An isoleucine one place from the end of the chain marks this largely helical site on the target, a carboxymuconolactone decarboxylase-like domain-containing protein. The binder is a 125-residue nanobody whose CDR1 lies against that isoleucine.

Target sequence: MIDNINSGLKHFSNLSGDYGAKALAPIKEHFPELAEYIMGNAYGDVFQRTTIAADWKEIVVISALISMGQFDQLGVHYVMALSVGMTVDQIKGILLHLVPCVGAPRVITAFNVLLATLEEIQ

Starting nanobody: QVQLQESGGGLVQAGGSLRLSCTTSGFKFRYNPMSWFRQAPGEEREFVGEIGIAASYTRYADSVKGRFTISRDNAKNTFYLQMNSLKTEDTAVYYCARGSLYTRPGYGEEYYSPWGQGTQVTVSS

Predicted complex (target, then binder):
């Protein structure tokens, strides 16, 4: 448990940098048990498994978040996708392929988050 | 103002090693892929290698694969080219450049901006 939490924090920081640290800070400060659970379970275990490559993991997560309408988490995963070698053009390709599945309004919202994320990391 | 400055070039004997540095300022280095190119006299600039935002993401030209290693230090806004088993054909001016977030560049210079001033590497026989 403790080893997974520390490993997860390192993995999260390596992929998301200051962008992710900013997103995590209020949860870590005000709801540390939730931050520890997410860091240990997701980033310290599941997201470090090697059955699929890192870019495939981000495709899965981005697609799932958009399908659920959960846009608050999307910026961090765009940064992580870029960090593992995906390009903005490839992320736009993922979004386009989601239109038949989730509809254009949801994809437009997801794209607006991408624009905001890119502006912040410039 | 975006600045890139190479250092560490010089004369080295074939089979030897050399480490180049590229120090950057004026942009968010942490969120940019970075690359090395080289240019021999009378030749066009040649892609050497690139390091992604995550340090484990690297790619290299076939001519240097296995001999050259790129690494980055985000705290120092600096990335490096470790050159081992140097050959006389590695003689060139070496340039660092910032890569693109938008597309996966091939070997073309047009996707890289800005560039450093270059540092000379000379490999003697």
């Amino acid at each position: 448990m403790i080893d997974n939490i520390n490993s997860g924090l390192k993995h999260f920081s390596n992929l998301s940098g200051d962008y992710g640290a900013k997103a995590l800070a209020p949860i870590k400060e005000h709801f540390p048990e939730l931050a520890e659970y997410i860091m240990g379970n997701a980033y310290g275990d599941v997201f470090q498994r090697t059955t699929i490559a890192a870019d495939w993991k981000e495709i899965v997560v981005i697609s799932a978040l958009i399908s659920m309408g959960q846009f608050d988490q999307l910026g961090v995963h765009y940064v992580m996708a870029l960090s593992v070698g995906m390009t903005v053009d490839q992320i736009k390709g993922i979004l386009l392929h989601l239109v038949p599945c989730v509809g254009a309004p949801r994809v437009i919202t997801a794209f607006n988050v991408l624009l905001a994320t890119l502006e912040e990391i410039q | 103002q975006v600045q890139l400055q190479e250092s560490g070039g010089g004369l080295v004997q074939a089979g030897g090693s050399l480490r180049l540095s590229c120090t950057t300022s004026g942009f968010k280095f942490r969120y940019n892929p970075m690359s090395w190119f080289r240019q021999a006299p009378g030749e066009e600039r040649e892609f050497v290698g690139e390091i992604g935002i995550a340090a484990s993401y690297t790619r290299y030209a076939d001519s240097v694969k296995g001999r050259f290693t790129i690494s980055r230090d985000n705290a120092k806004n600096t990335f490096y080219l470790q050159m081992n088993s140097l050959k006389t054909e590695d003689t060139a001016v070496y340039y660092c450049a910032r890569g693109s977030l938008y597309t996966r560049p091939g070997y073309g210079e047009e996707y890289y901006s800005p560039w450093g001033q270059g540092t000379q590497v000379t490999v003697s026989s």

The interfaces are predicted and the binding changes computed from them, not measured. Each step modifies the parent, the best design so far, and substitutions always refer to the binder.

Step 1 makes S56D in CDR2, where the serine has no stable target contact. Following S56D, the target is predicted to be bound about as well as by the parent, which stays. The aspartate hydrogen bonds to target Asn14, but binder Arg104 loses its bond to target Gly85, perhaps cancelling the gain.

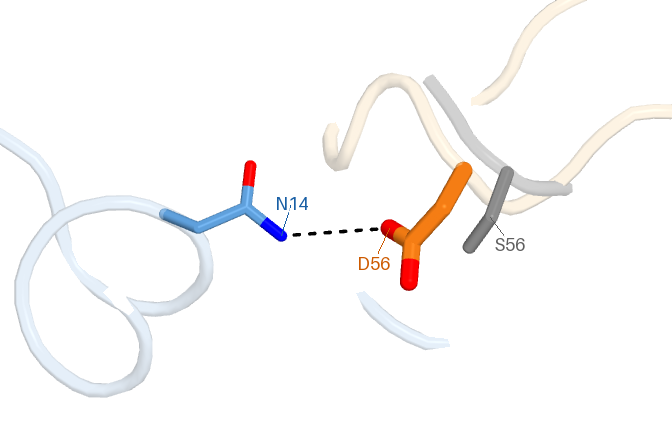
S56D beside target Asn14, with the old side chain gray, the new one orange and the target blue. Dashes in these pictures mark polar contacts in a single prediction; a bond that most other predictions lack is treated as absent in the text.

Step 2 makes N32H in CDR1, replacing an asparagine with no regular partner on the target. N32H makes for a better predicted binder and is carried forward. The histidine grazes target Ile121 and Gln122, while binder Arg30 and Ser56 settle against target Gly17 and Val84, so the benefit may be partly indirect.

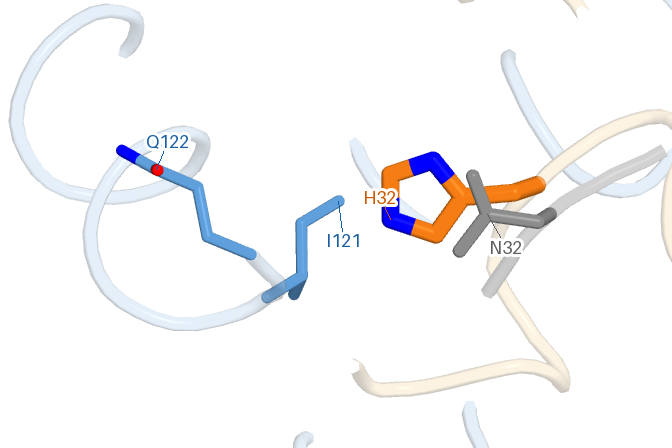
N32H with target Ile121 and Gln122.

Step 3, K28S, replaces a CDR1 lysine that bonds to the backbone of target Glu120 and lies along Ile121 and Gln122. The variant is modelled as a weaker binder. Serine bonds to the backbone of Ile121 and Gln122 but loses the packing, suggesting that lysine's long hydrocarbon stem matters.

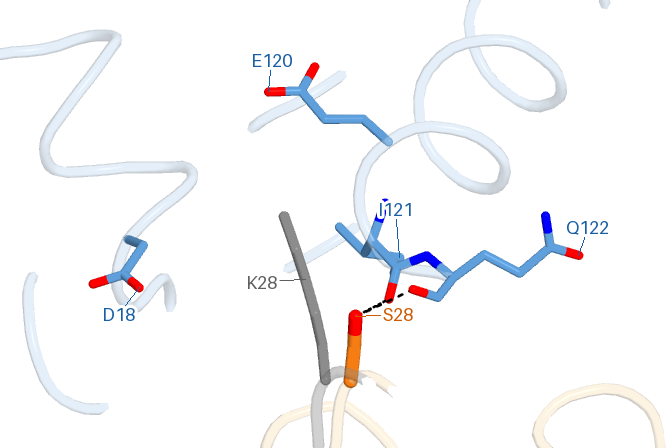
K28S with target Asp18, Glu120, Ile121 and Gln122.

Step 4, Y31K, replaces a CDR1 tyrosine that hydrogen bonds to target Ser16 and Asp18 and rests on Val79 and Ile121. In the prediction, Y31K appears to compromise binding severely. The lysine cannot be placed reliably. A flexible, charged chain probably cannot stand in for a ring that covers nonpolar surface while presenting a hydroxyl.

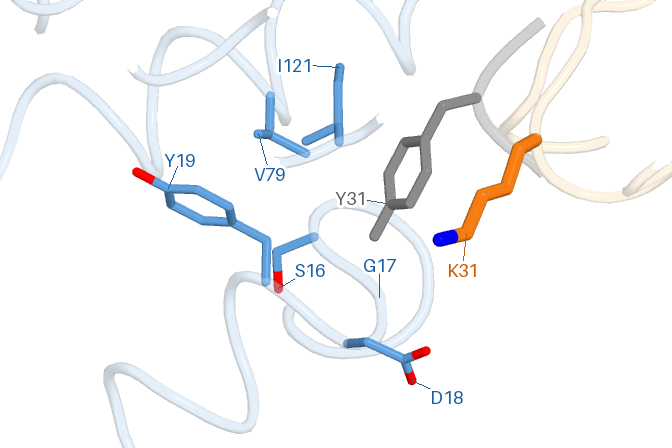
Y31K with target Ser16, Asp18, Tyr19, Val79 and Ile121.

Step 5, A54S, adds a hydroxyl to a CDR2 alanine that brushes target Ser83. With it in place, the nanobody is expected to bind less well. The serine packs against Ser83 and bonds to its backbone, but binder Tyr31 loses its bond to target Ser16, and binder Ser56 leaves target Val84. Those losses may outweigh the local gain.

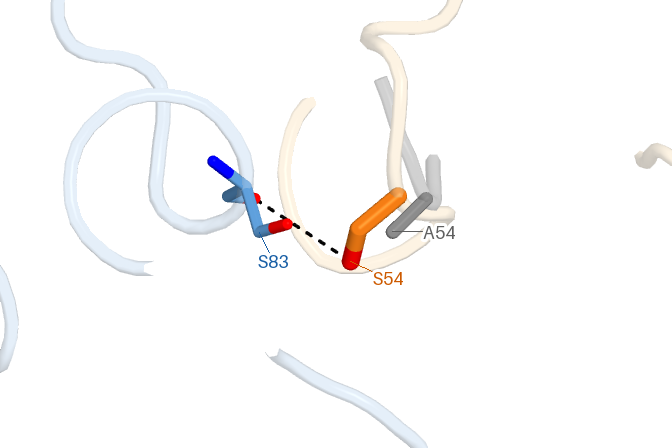
A54S with target Ser83.

Step 6, R30L, replaces a CDR1 arginine that bonds to the backbone of target Asn14 and leans on Gly17. After this substitution, predicted binding is far weaker than the parent's. Leucine keeps the Gly17 contact, but its side chain cannot donate a hydrogen bond, which likely costs the loop an anchor. Binder Tyr31 also loses its bond to target Ser16.

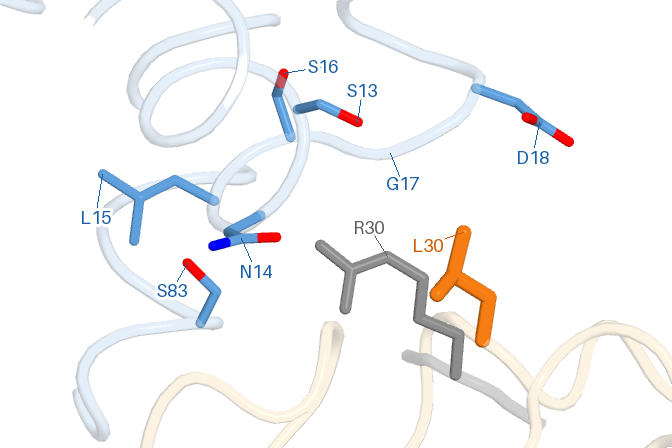
R30L with target Ser13 through Asp18 and Ser83.

Step 7, H32L, removes the CDR1 histidine that lightly meets target Ile121 and Gln122. H32L makes for a worse binder in the model. Leucine holds no lasting contact, and the packing gained by binder Arg30 and Ser56 in step 2 disappears. Histidine's flat, polar ring seems to offer something that nonpolar bulk does not.

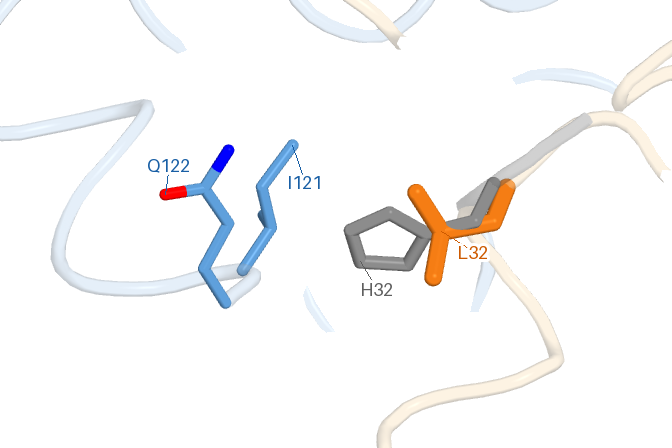
H32L with target Ile121 and Gln122.

Step 8, F27N, changes a CDR1 phenylalanine that only skims target Gln122. The variant is predicted to behave as a poorer binder. Asparagine does not engage the target, and neighbouring binder Lys28 loses hold of target Glu120 and Ile121, although binder Arg30 gains a salt bridge to target Asp18. The ring may work mainly by shaping the loop.

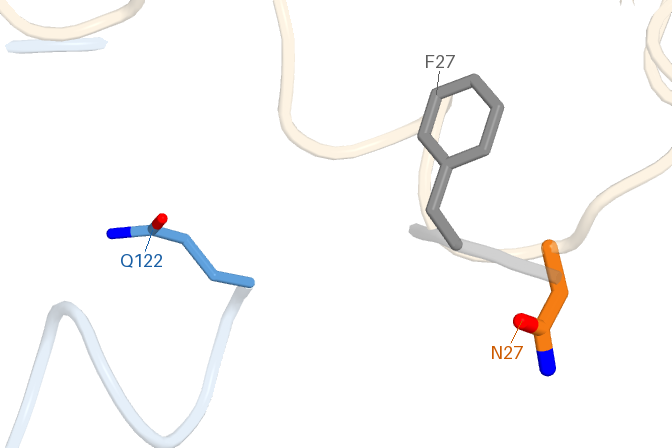
F27N with target Gln122.

Step 9 makes T103D in CDR3, where threonine has glancing contact with target Thr87 and Asp89. By computation, T103D appears to boost binding, and it joins the parent. The aspartate packs against both residues, hydrogen bonds to Thr87 and bonds through its backbone to Asp89. This closer fit apparently outweighs having two negative charges near each other.

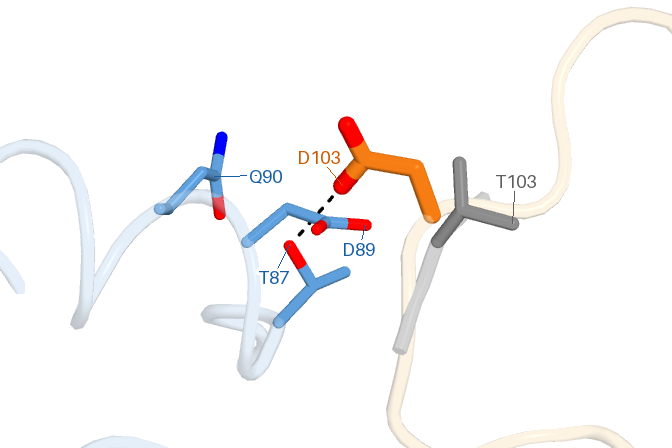
T103D with target Thr87, Asp89 and Gln90.

Step 10, E109V, replaces a CDR3 glutamate with no persistent target contact. With valine there, expected binding is about the same, and the parent is retained. Valine finds no partner either, so the position probably lies outside the interface.

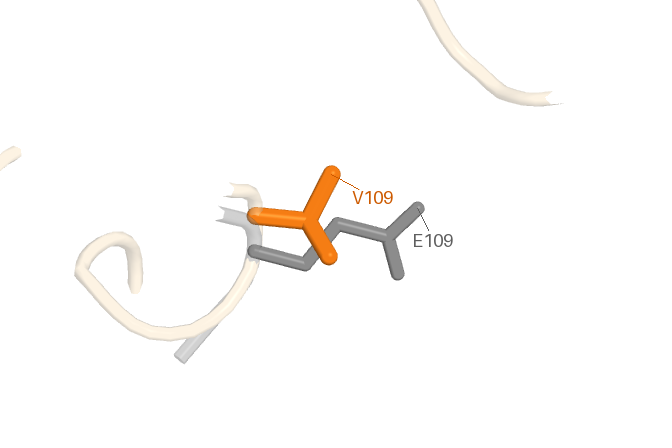
E109V, with no target residue near enough to draw.

Step 11 combines H32A, S56H and Y102D. In the parent, the histidine grazes target Ile121 and Gln122, the serine bonds to the backbone of target Ser83, and the CDR3 tyrosine covers target Val88 and Asp89. Following these substitutions, the target is predicted to be bound far less well. Binder Ala32 and His56 make no stable contact, while Asp102 gives up the packing and brings another negative charge near target Asp89. Repulsion is a plausible cause, but no substitution is isolated here.

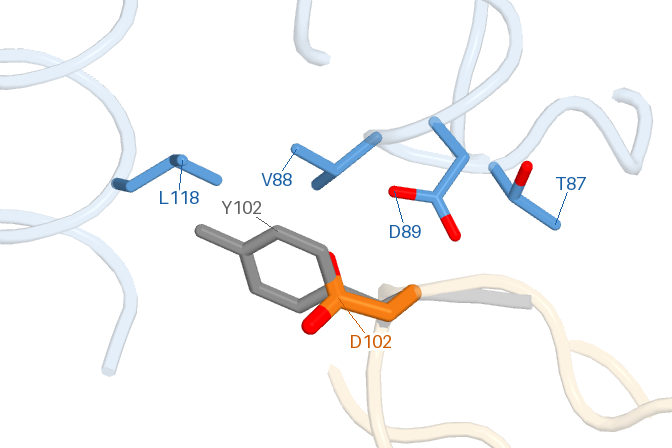
Y102D with target Thr87, Val88, Asp89 and Leu118.

Step 12, Y31R, replaces the tyrosine that now bonds to the backbone of target Ser16, Asp18 and Tyr19 while resting on Val79 and Ile121. Y31R makes for a much worse predicted binder. Arginine merely brushes Ser16 and Ile121, and binder Arg30 trades its bond to target Asn14 for a salt bridge to Asp18. As with lysine, length and charge seem a poor replacement for the ring.

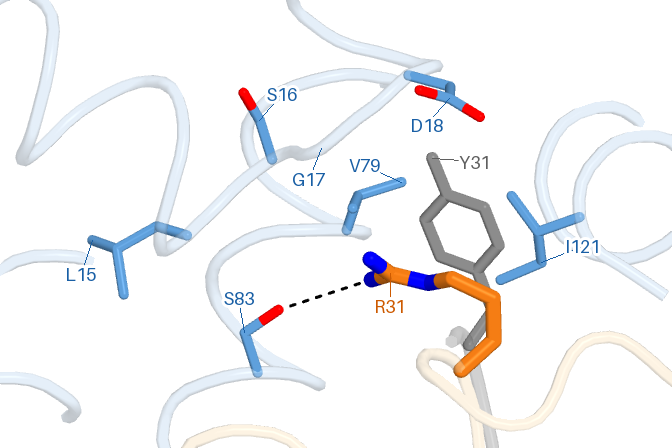
Y31R with target Ser16, Asp18, Val79 and Ile121.

Step 13, Y102E, changes only the tyrosine lying on target Val88 and Asp89. The variant behaves as a compromised binder in the model. Glutamate keeps the Val88 contact and forms a salt bridge with target Lys92, yet packing on Asp89 goes, and binder Asp103 loses its bond to target Thr87. The ring probably suits this spot, close to two aspartates, better than another acid does.

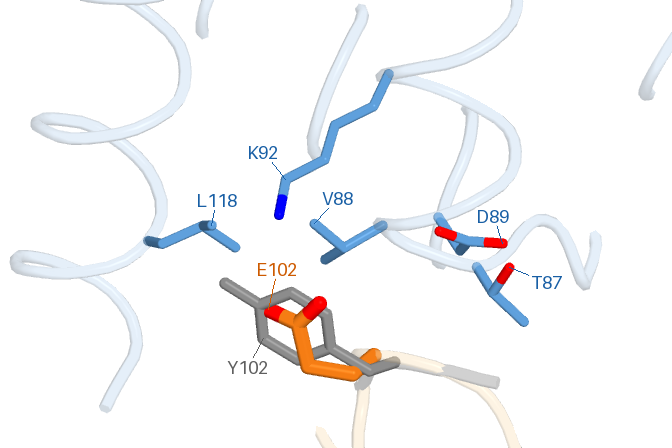
Y102E with target Thr87, Val88, Asp89 and Lys92.

Step 14 combines A54S, S56D and Y57K in CDR2. The alanine lightly touches target Asn14, Leu15 and Ser83, the serine bonds to the Ser83 backbone, and the tyrosine sits on target Gly85. Together they appear to improve computed binding, and all three are carried forward. Binder Lys57 packs against target Val84, while the new serine just reaches Ser83 and the aspartate has no steady partner. These contacts do not explain the gain. On earlier parents A54S was unfavorable and S56D neutral, but Y57K is never tested alone, so credit belongs to the combination.

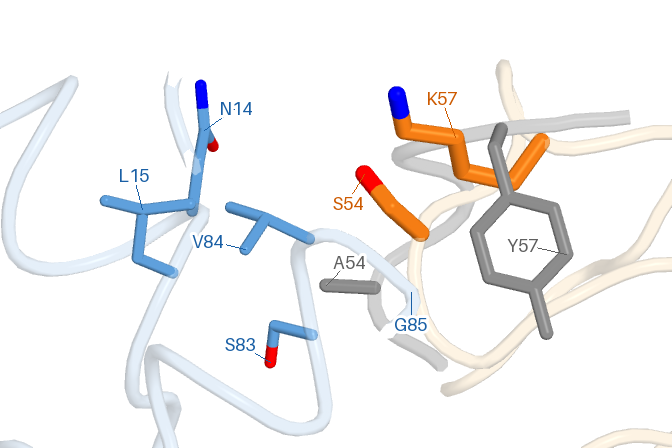
Y57K and A54S with target Asn14, Leu15, Ser83, Val84 and Gly85.

Step 15, D103T, restores threonine where the aspartate bonds to target Thr87 and Asp89 and packs against the latter. With threonine back, the nanobody is expected to bind far worse. Only faint contacts with those residues remain at this position, which supports the inference from step 9 that aspartate's fit is worth its charge.

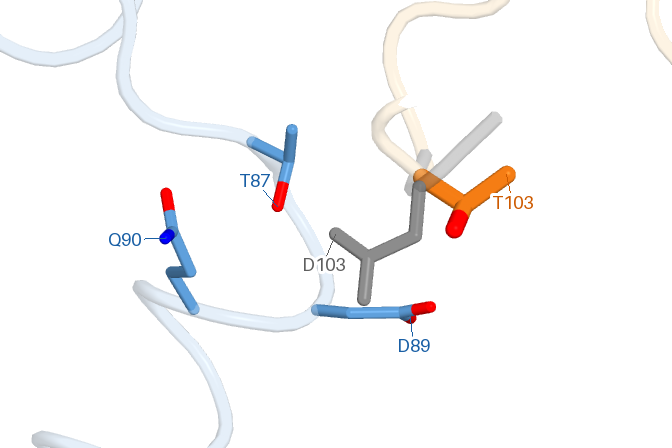
D103T with target Thr87, Asp89 and Gln90.

The best design comes from step 14 and carries N32H, A54S, S56D, Y57K and T103D. It is predicted to bind far better than the starting nanobody, with a confidently modelled interface.

Final sequence: QVQLQESGGGLVQAGGSLRLSCTTSGFKFRYHPMSWFRQAPGEEREFVGEIGISADKTRYADSVKGRFTISRDNAKNTFYLQMNSLKTEDTAVYYCARGSLYDRPGYGEEYYSPWGQGTQVTVSS

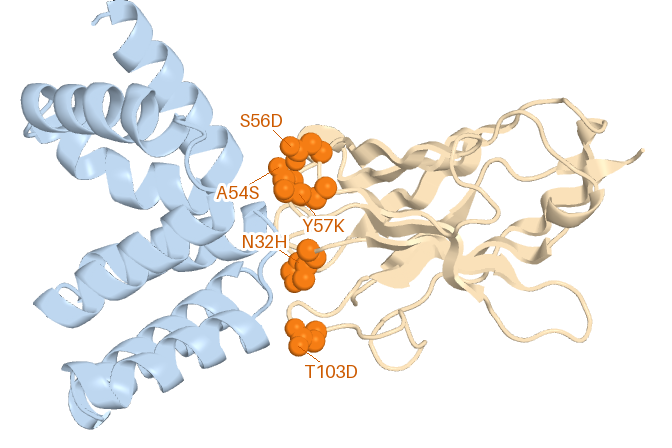
The final complex, with the target pale blue, the binder pale orange and side chains that differ from the start as orange spheres.

For this target, the predictions favor a CDR1 that combines packing with hydrogen bonds to the target backbone. Binder Tyr31 supplies a ring for target Val79 and Ile121 and bonds to Ser16, Asp18 and Tyr19. Around it, the binder does best with a long donor at Arg30, a long stem at Lys28, histidine at 32 and a supporting phenylalanine at 27. In CDR3, the predictions favor aromatic Tyr102 and a short acceptor at Asp103, facing target Thr87 through Asp89. In CDR2, they favor Ser54, Asp56 and Lys57 as a set. Binder Ile53 covers target Leu82 and Ser83, and binder Leu101 pairs backbones with target Val88, though neither is varied.

The predictions argue against basic residues at binder position 31, acids at 102, leucine at 30 or 32, serine at 28, asparagine at 27 and threonine at 103. A new hydrogen bond or salt bridge is a poor trade here when it displaces existing packing or a neighbour's hold on the target.